The binder covered a surface of the target, an AtuA-like ferredoxin-fold domain-containing protein from Pseudomonadota, made up of a helix, an exposed strand and the loop following that strand. The binder was an antibody Fv, and residues are numbered sequentially along VH and VL. All structures and outcomes here came from computation, and none was checked by experiment.

Target: MKLRLSQIAHARSGDKADRADIGLFAWGEAGYAALLEAVTPQRVADHFAHLLGGNEATRVERYPLPNILALKFVLNGALSGGAAHSLRSDNLGKTIAAQLLRMEVELSEDLASKLLDEARRATEAM

Starting design: VH: EVQLVESGGGLVQPGGSLRLSCAASGFTFDDYAMHWVRQAPGKGLEWVASIIAVIDYTSYADSVKGRFTISADTSKNTAYLQMNSLRAEDTAVYYCARSPAGGGNSDRSGDYLRFDYWGQGTLVTVSS VL: DIQMTQSPSSLSASVGDRVTITCRASQSISKYLAWYQQKPGKAPKLLIYSASSLQSGVPSRFSGSRSGTDFTLTISSLQPEDFATYYCQQGLSTSFTFGQGTKVEIK

Computed backbone of the complex, before any changes:
Amino acid sequence: MKLRLSQIAHARSGDKADRADIGLFAWGEAGYAALLEAVTPQRVADHFAHLLGGNEATRVERYPLPNILALKFVLNGALSGGAAHSLRSDNLGKTIAAQLLRMEVELSEDLASKLLDEARRATEAM
Amino acid sequence: EVQLVESGGGLVQPGGSLRLSCAASGFTFDDYAMHWVRQAPGKGLEWVASIIAVIDYTSYADSVKGRFTISADTSKNTAYLQMNSLRAEDTAVYYCARSPAGGGNSDRSGDYLRFDYWGQGTLVTVSS
Amino acid sequence: DIQMTQSPSSLSASVGDRVTITCRASQSISKYLAWYQQKPGKAPKLLIYSASSLQSGVPSRFSGSRSGTDFTLTISSLQPEDFATYYCQQGLSTSFTFGQGTKVEIK
């Protein structure tokens, strides 16, 4: 079963304008474990290949942060790829988290149902 | 070869403070998370705090939040644990350990679960 | 919090014996479990990570397996240097919980 990351997670761009980074946050521990397995540096590099100027996994740094159920991604090449720095950095910072959330992941039906329920419970408790 | 050397342990009264150091060598410090894990005499292991210096990320066990601060000086390849408001239950051997942080490392996924090197430990005794 | 329950608390064995230690998680932790060996007065040493992956430099007589929330460390033929205390550790949740330990003693 294919899901978009937006259905099971949320994301934010980093606070610092000097690098392109994204926090990808699970709603619970089951979601975190699924994101850790599915959202690899290679998958993210492929997803942003146009932006990065290539799809080598080494263009993407991933930092697992289990204490807050998050994966932090740093995209190398997004700011050093020759684009107009300040203007494109502002637009990139506002949209790269949303772009990541459009990524599709393949999950078993049982796991997909569990994670959709986890996300629904978490967002209703807000 | 990888080395982690703790220092700064000792005897301190309840309510006192100590600062532990973990000097690291033989590896690229920024590729790793640094951790403190403690072991009370005759007891098991308890995780205390972690830092990923390259992204300014810290985390703490609930038992030490607000009292302990983990930090790192990447120019000295050294992690620190500032321990304030010490209690008798903080008496333990304090180990520093490293784990892969993820990042630009070529490993497929960050397998941060592996504390693959540990220091020798430094004893902290909190007693009247 | 995820609790890690090891069994047995201790065991006695002879050189050459097959030794099995179990660790049960109170909820699913996927494969995110590590095993450590600790000798008296020494720091822990990593043996197994991700449930079944052998750490570099660890003898192949050590192996790990997973069945649901049950994890097993096996020493296929116990050696004199294997008498130690063994700990499991989960790394999925916020507290990186360790099991209480299993002491392996000379019979």
């Amino acid at each position: 079963m294919k899901l978009r990351l937006s259905q099971i997670a949320h994301a934010r761009s980093g606070d610092k304008a000097d690098r392109a980074d994204i926090g990808l946050f699970a709603w619970g521990e089951a979601g975190y474990a699924a994101l850790l397995e599915a959202v690899t540096p290679q998958r993210v590099a492929d997803h942003f290949a146009h932006l990065l100027g290539g799809n080598e996994a080494t263009r993407v740094e991933r930092y697992p942060l289990p204490n807050i159920l998050a994966l932090k991604f740093v995209l190398n090449g997004a700011l050093s790829g020759g684009a107009a720095h300040s203007l494109r950095s502002d637009n990139l910072g506002k949209t790269i988290a949303a772009q990541l959330l459009r990524m599709e992941v393949e999950l078993s039906e049982d796991l997909a149902s569990k994670l959709l329920d986890e996300a629904r419970r978490a967002t209703e408790a807000m | 070869e990888v080395q982690l050397v703790e220092s700064g342990g000792g005897l301190v009264q309840p309510g006192g403070s100590l600062r532990l150091s973990c000097a690291a060598s033989g590896f690229t410090f920024d590729d790793y998370a640094m951790h403190w894990v403690r072991q009370a005499p005759g007891k098991g292991l308890e995780w205390v705090a972690s830092i990923i210096a390259v992204i300014d990320y810290t985390s703490y066990a609930d038992s030490v939040k607000g009292r302990f601060t983990i930090s790192a000086d990447t120019s000295k390849n050294t992690a620190y644990l500032q321990m304030n408001s010490l209690r008798a239950e903080d008496t333990a051997v304090y180990y520093c350990a490293r784990s892969p942080a993820g990042g630009g490392n070529s490993d497929r996924s960050g397998d941060y679960l592996r504390f693959d090197y540990w220091g020798q430990g430094t004893l902290v005794t909190v007693s009247s | 919090d995820i609790q890690m329950t090891q069994s047995p608390s201790s065991l006695s064995a002879s050189v050459g014996d097959r030794v099995t230690i179990t660790c049960r998680a109170s909820q699913s932790i996927s494969k995110y479990l590590a095993w450590y060996q600790q000798k008296p007065g020494k720091a822990p040493k990593l043996l197994i990570y991700s449930a079944s992956s052998l750490q570099s430099g660890v003898p192949s007589r050590f192996s790990g397996s997973r069945s649901g929330t049950d994890f097993t460390l096996t020493i296929s033929s116990l050696q004199p240097e294997d008498f130690a205390t063994y700990y499991c550790q989960q790394g999925l949740s916020t507290s990186f919980t360790f099991g209480q330990g299993t002491k392996v003693e000379i019979k």

At the outset, CDR-H2 and CDR-H3 lay along the target's strand and loop, from R62 to I68. VL met the helix between E29 and E37 and also reached P66 and N67. Each candidate was built on the best design so far, called the incumbent, and compared with it.

The first candidate changed S to N at VL position 95, where serine only grazed the target's N67. Carrying this change, the binder was essentially unchanged in predicted binding, and the starting design stayed. Asparagine was just as peripheral, which probably left it little to contribute.

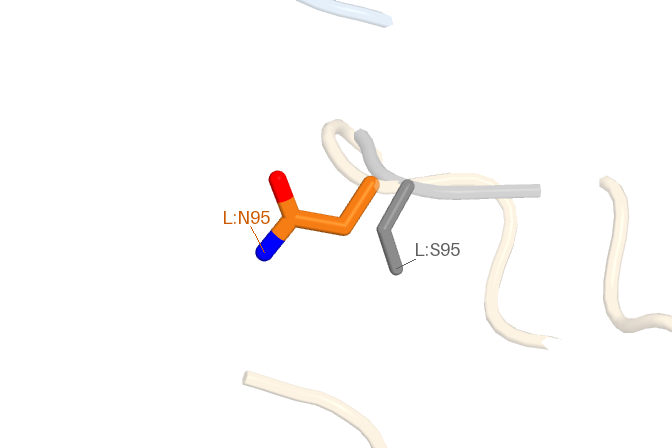
S to N at VL position 95, with no target residue near enough to draw; close-ups show old side chains in gray, new ones in orange and target residues in blue. In every panel, a dashed line is a polar contact in that particular model; only those that persist from model to model count as bonds in the text.

Next came G to L at VH position 103, whose backbone was hydrogen-bonded to that of the target's R62. Predicted affinity decreased relative to the incumbent. Leucine rested against the target's E61, but the backbone bond disappeared, as did a salt bridge from VH D56 to the target's K16. Glycine can adopt backbone angles that other residues resist, and may have let the loop pair with the strand.

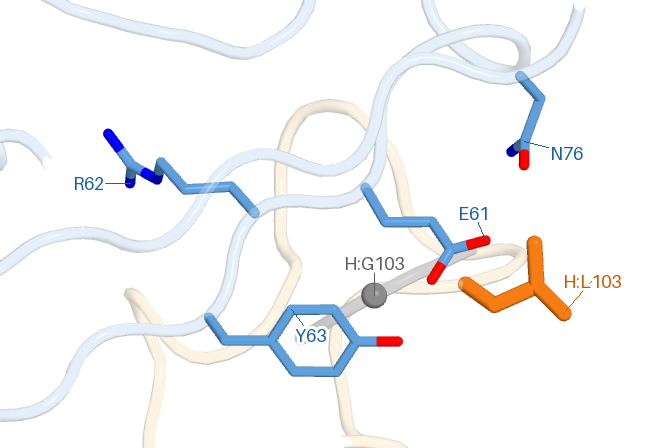
G to L at VH position 103, beside target E61, R62 and Y63.

Y to R at VH position 57 replaced a ring that lay against the target's L65 and I68. In the model, this appeared to leave the binder worse at binding the target. No reliable pose emerged, so the contacts could not explain why, although a long, charged side chain was plausibly a poor partner for those nonpolar residues.

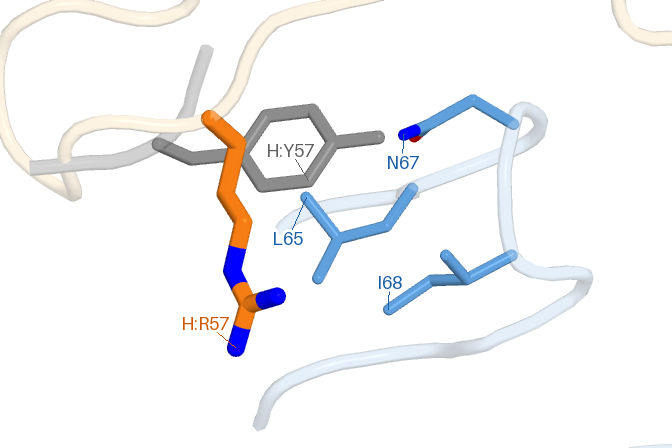
Y to R at VH position 57, near target L65, N67 and I68.

Consider L to Y at VL position 92, where leucine sat against the target's Y32. It hurt predicted binding severely, and the complex could not be modelled with confidence. One possibility was that the larger, rigid ring had no room beside the helix.

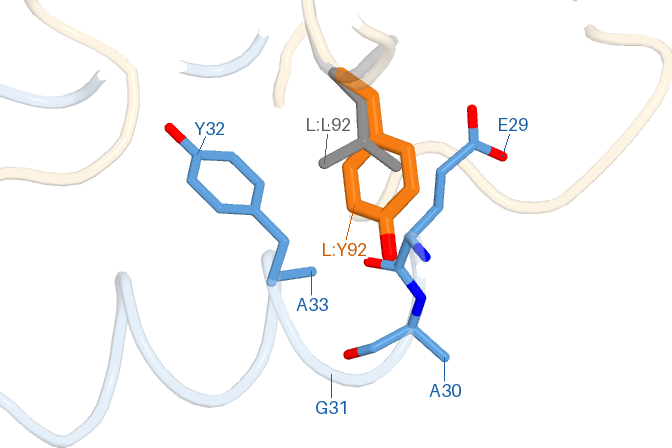
L to Y at VL position 92, beside target residues E29 to A33.

Another candidate changed Y to F at VH position 112, removing the hydroxyl from a ring that touched the target's L36. The change helped predicted binding, and this design became the incumbent. Phenylalanine itself kept no persistent contact with the target. Elsewhere, VH R108 formed a salt bridge with the target's E37, and VL S93 settled against its E29. The benefit may therefore have been indirect, through a small rearrangement of the loops.

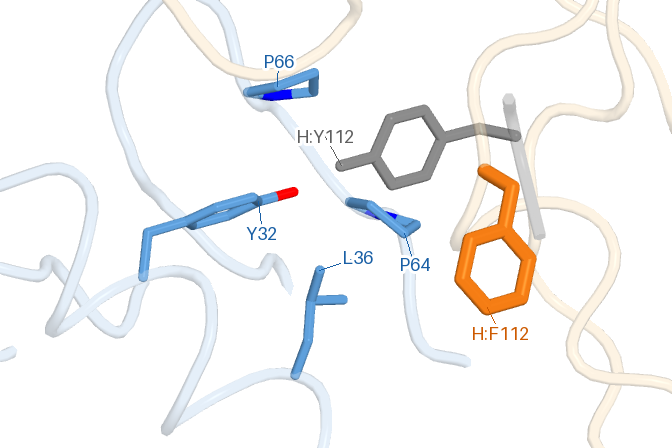
Y to F at VH position 112, with target Y32, L36, P64 and P66.

At VL position 93, S to Y replaced a serine that touched and hydrogen-bonded to the target's E29. With tyrosine included, the binder was expected to outbind the incumbent, and the change was carried forward. The ring lay against the target's E29 and Y32, with a hydrogen bond to the E29 backbone. The pose also shifted, and VH Y57 and VL T94 gained hydrogen bonds to the backbone of the target's N67. Tyrosine probably suited this site because it covered more of the helix while still offering a polar group.

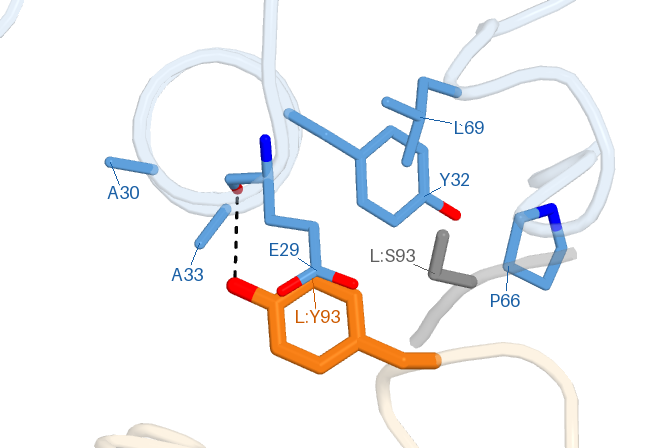
S to Y at VL position 93, near target E29, Y32 and A33.

Y to D at VL position 32 removed a tyrosine that leaned on the target's L36 and hydrogen-bonded to its E37. Carrying aspartate, the binder was greatly impaired in predicted binding. Its pose was uncertain, but losing the ring's cover of L36 and placing a negative charge near E37 were both likely costs.

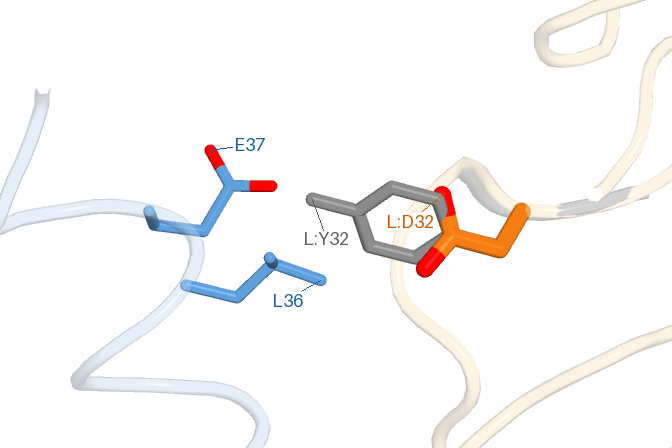
Y to D at VL position 32, facing target L36 and E37.

The following candidate had I to Y at VH position 52, one of several residues touching the target's Y63. Modelled affinity fell below the incumbent's. Tyrosine still reached Y63, but VH V54 lost touch with it, and both VH Y57 and VH S59 gave up interactions with the target's N67. The extra bulk seemed to displace its neighbours in CDR-H2.

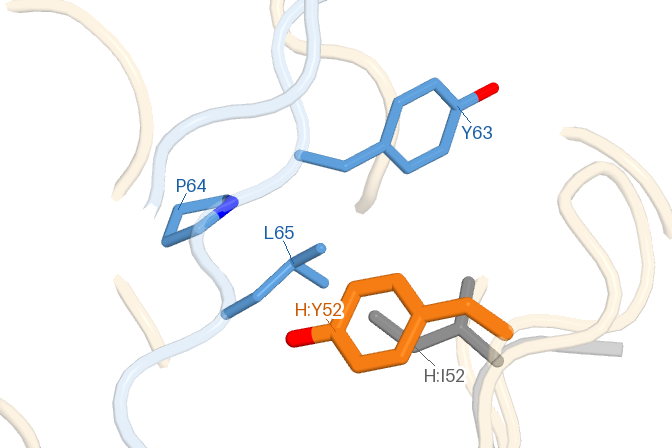
I to Y at VH position 52, beside target Y63, P64 and L65.

One candidate combined G to N at VH position 103, Y to S at VL position 32 and T to Y at VL position 94. In the incumbent, the glycine only brushed the target's E61 to Y63, the tyrosine met its L36 and E37, and the threonine touched N67 and bonded to its backbone. Together, the changes appeared to leave the modelled binder far worse at binding. There was no dependable pose, and no single change could be blamed, although substitutions at VH 103 and VL 32 had already fared poorly alone.

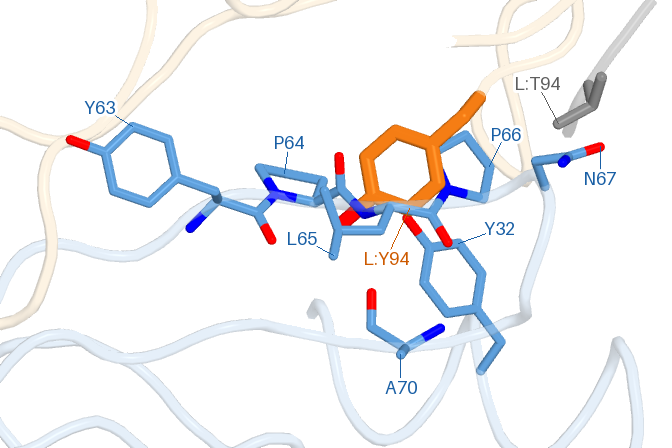
T to Y at VL position 94, near target Y32 and residues Y63 to N67.

Take next G to D at VH position 102, G to R at VH position 103 and Y to H at VL position 93. The glycines skimmed the target's strand, while the tyrosine covered its E29 and Y32. This set hurt predicted binding. VH D102 made a salt bridge and a backbone hydrogen bond with the target's R62, and VH R103 paired with its E61. However, histidine hardly reached the helix, and the hydrogen bonds from VL Q27 to target E29 and from VH Y57 to target N67 vanished. Exposed salt bridges compete with water, and these perhaps could not repay the losses.

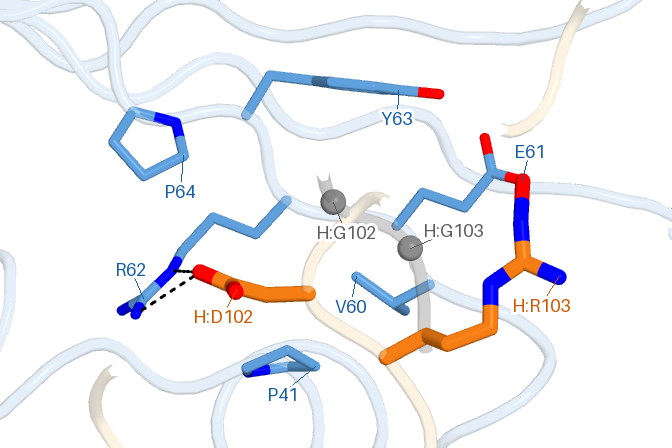
G to D at VH position 102 and G to R at VH position 103, along target V60 to P64.

A further set changed G to F at VH position 102, G to T at VH position 104 and N to A at VH position 105. Both glycines made only glancing contact around the target's strand, and the asparagine had no stable partner there. The combination helped predicted binding and became the incumbent. Phenylalanine lay against the target's E61 and Y63, threonine against E61, and alanine against Q42, while VH G103 was again bonded to the R62 backbone. Filling space on either side of that glycine probably improved the fit, though the credit could not be divided among the changes.

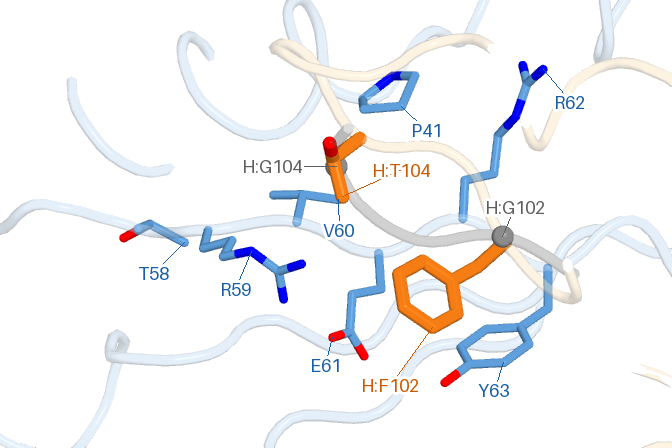
G to F at VH position 102 and G to T at VH position 104, near target E61, R62 and Y63.

Y to L at VH position 57 replaced a tyrosine that now touched the target's L65 and N67 and hydrogen-bonded to the N67 backbone. With leucine present, the binder was predicted to underperform the incumbent by a wide margin. The pose moved, and leucine found no lasting contact. Its side chain could not hydrogen-bond, suggesting that nonpolar bulk alone was insufficient here.

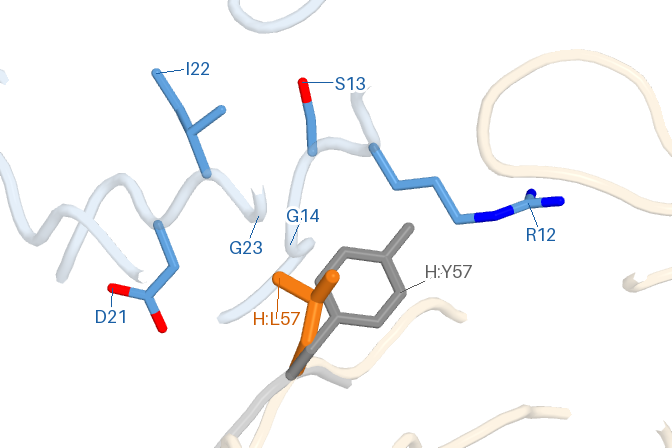
Y to L at VH position 57, with target R12, S13, G14, D21, I22 and G23.

The same tyrosine, with its contacts to the target's L65 and N67, was also changed from Y to N. Carrying asparagine at VH position 57, the binder was about unchanged in predicted binding, so tyrosine stayed. Asparagine touched L65 and hydrogen-bonded to N67, and VH T58 added a backbone bond to N67. Set beside arginine and leucine, this suggested that the site preferred an uncharged side chain able to hydrogen-bond, with or without a ring.

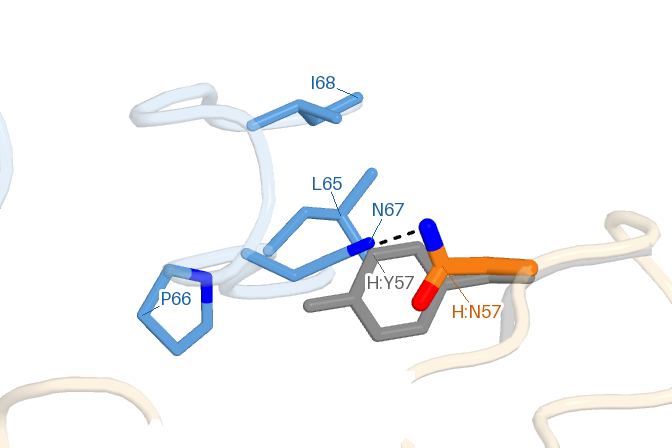
Y to N at VH position 57, beside target L65, P66, N67 and I68.

Another candidate carried I to L at VH position 55, F to H at VH position 102 and T to V at VH position 104. Isoleucine had touched the target's Y63, L65 and K72, phenylalanine its E61 and Y63, and threonine its E61. Predicted affinity roughly matched the incumbent's, and the changes were not kept. Leucine retained only Y63, while histidine and valine preserved their predecessors' contacts. Similar shapes apparently mattered more here than exact polarity.

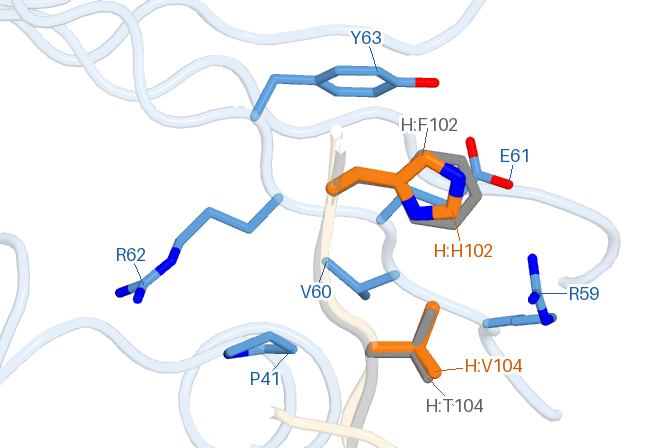
F to H at VH position 102 and T to V at VH position 104, along target R59 to Y63.

The best design overall thus carried G to F at position 102, G to T at 104, N to A at 105 and Y to F at 112 in VH, plus S to Y at 93 in VL. It was predicted to bind far better than the starting design, and its interface was modelled with confidence.

Best design: VH: EVQLVESGGGLVQPGGSLRLSCAASGFTFDDYAMHWVRQAPGKGLEWVASIIAVIDYTSYADSVKGRFTISADTSKNTAYLQMNSLRAEDTAVYYCARSPAFGTASDRSGDFLRFDYWGQGTLVTVSS VL: DIQMTQSPSSLSASVGDRVTITCRASQSISKYLAWYQQKPGKAPKLLIYSASSLQSGVPSRFSGSRSGTDFTLTISSLQPEDFATYYCQQGLYTSFTFGQGTKVEIK

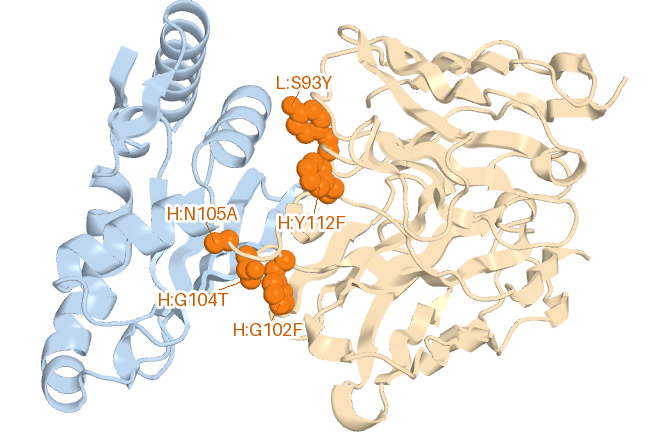
The whole final complex, with the target in pale blue, the binder in pale orange and the side chains that differ from the start as orange spheres.

Along this target's strand, the predictions favored glycine at VH 103 for backbone pairing with R62. They favored flanking it, as a group, with a ring at VH 102 and small uncharged residues at VH 104 and 105, covering the target's E61, Y63 and Q42. They preferred compact isoleucine at VH 52 against Y63, tyrosine or asparagine at VH 57 against L65 and N67, and phenylalanine at VH 112. On the target's helix, they favored tyrosine at VL 32 over L36, leucine at VL 92 against Y32, and tyrosine at VL 93 across E29 and Y32. They argued against larger rings at VH 52 or VL 92, arginine or leucine at VH 57, an acid at VL 32, and trading established packing and hydrogen bonds for new salt bridges.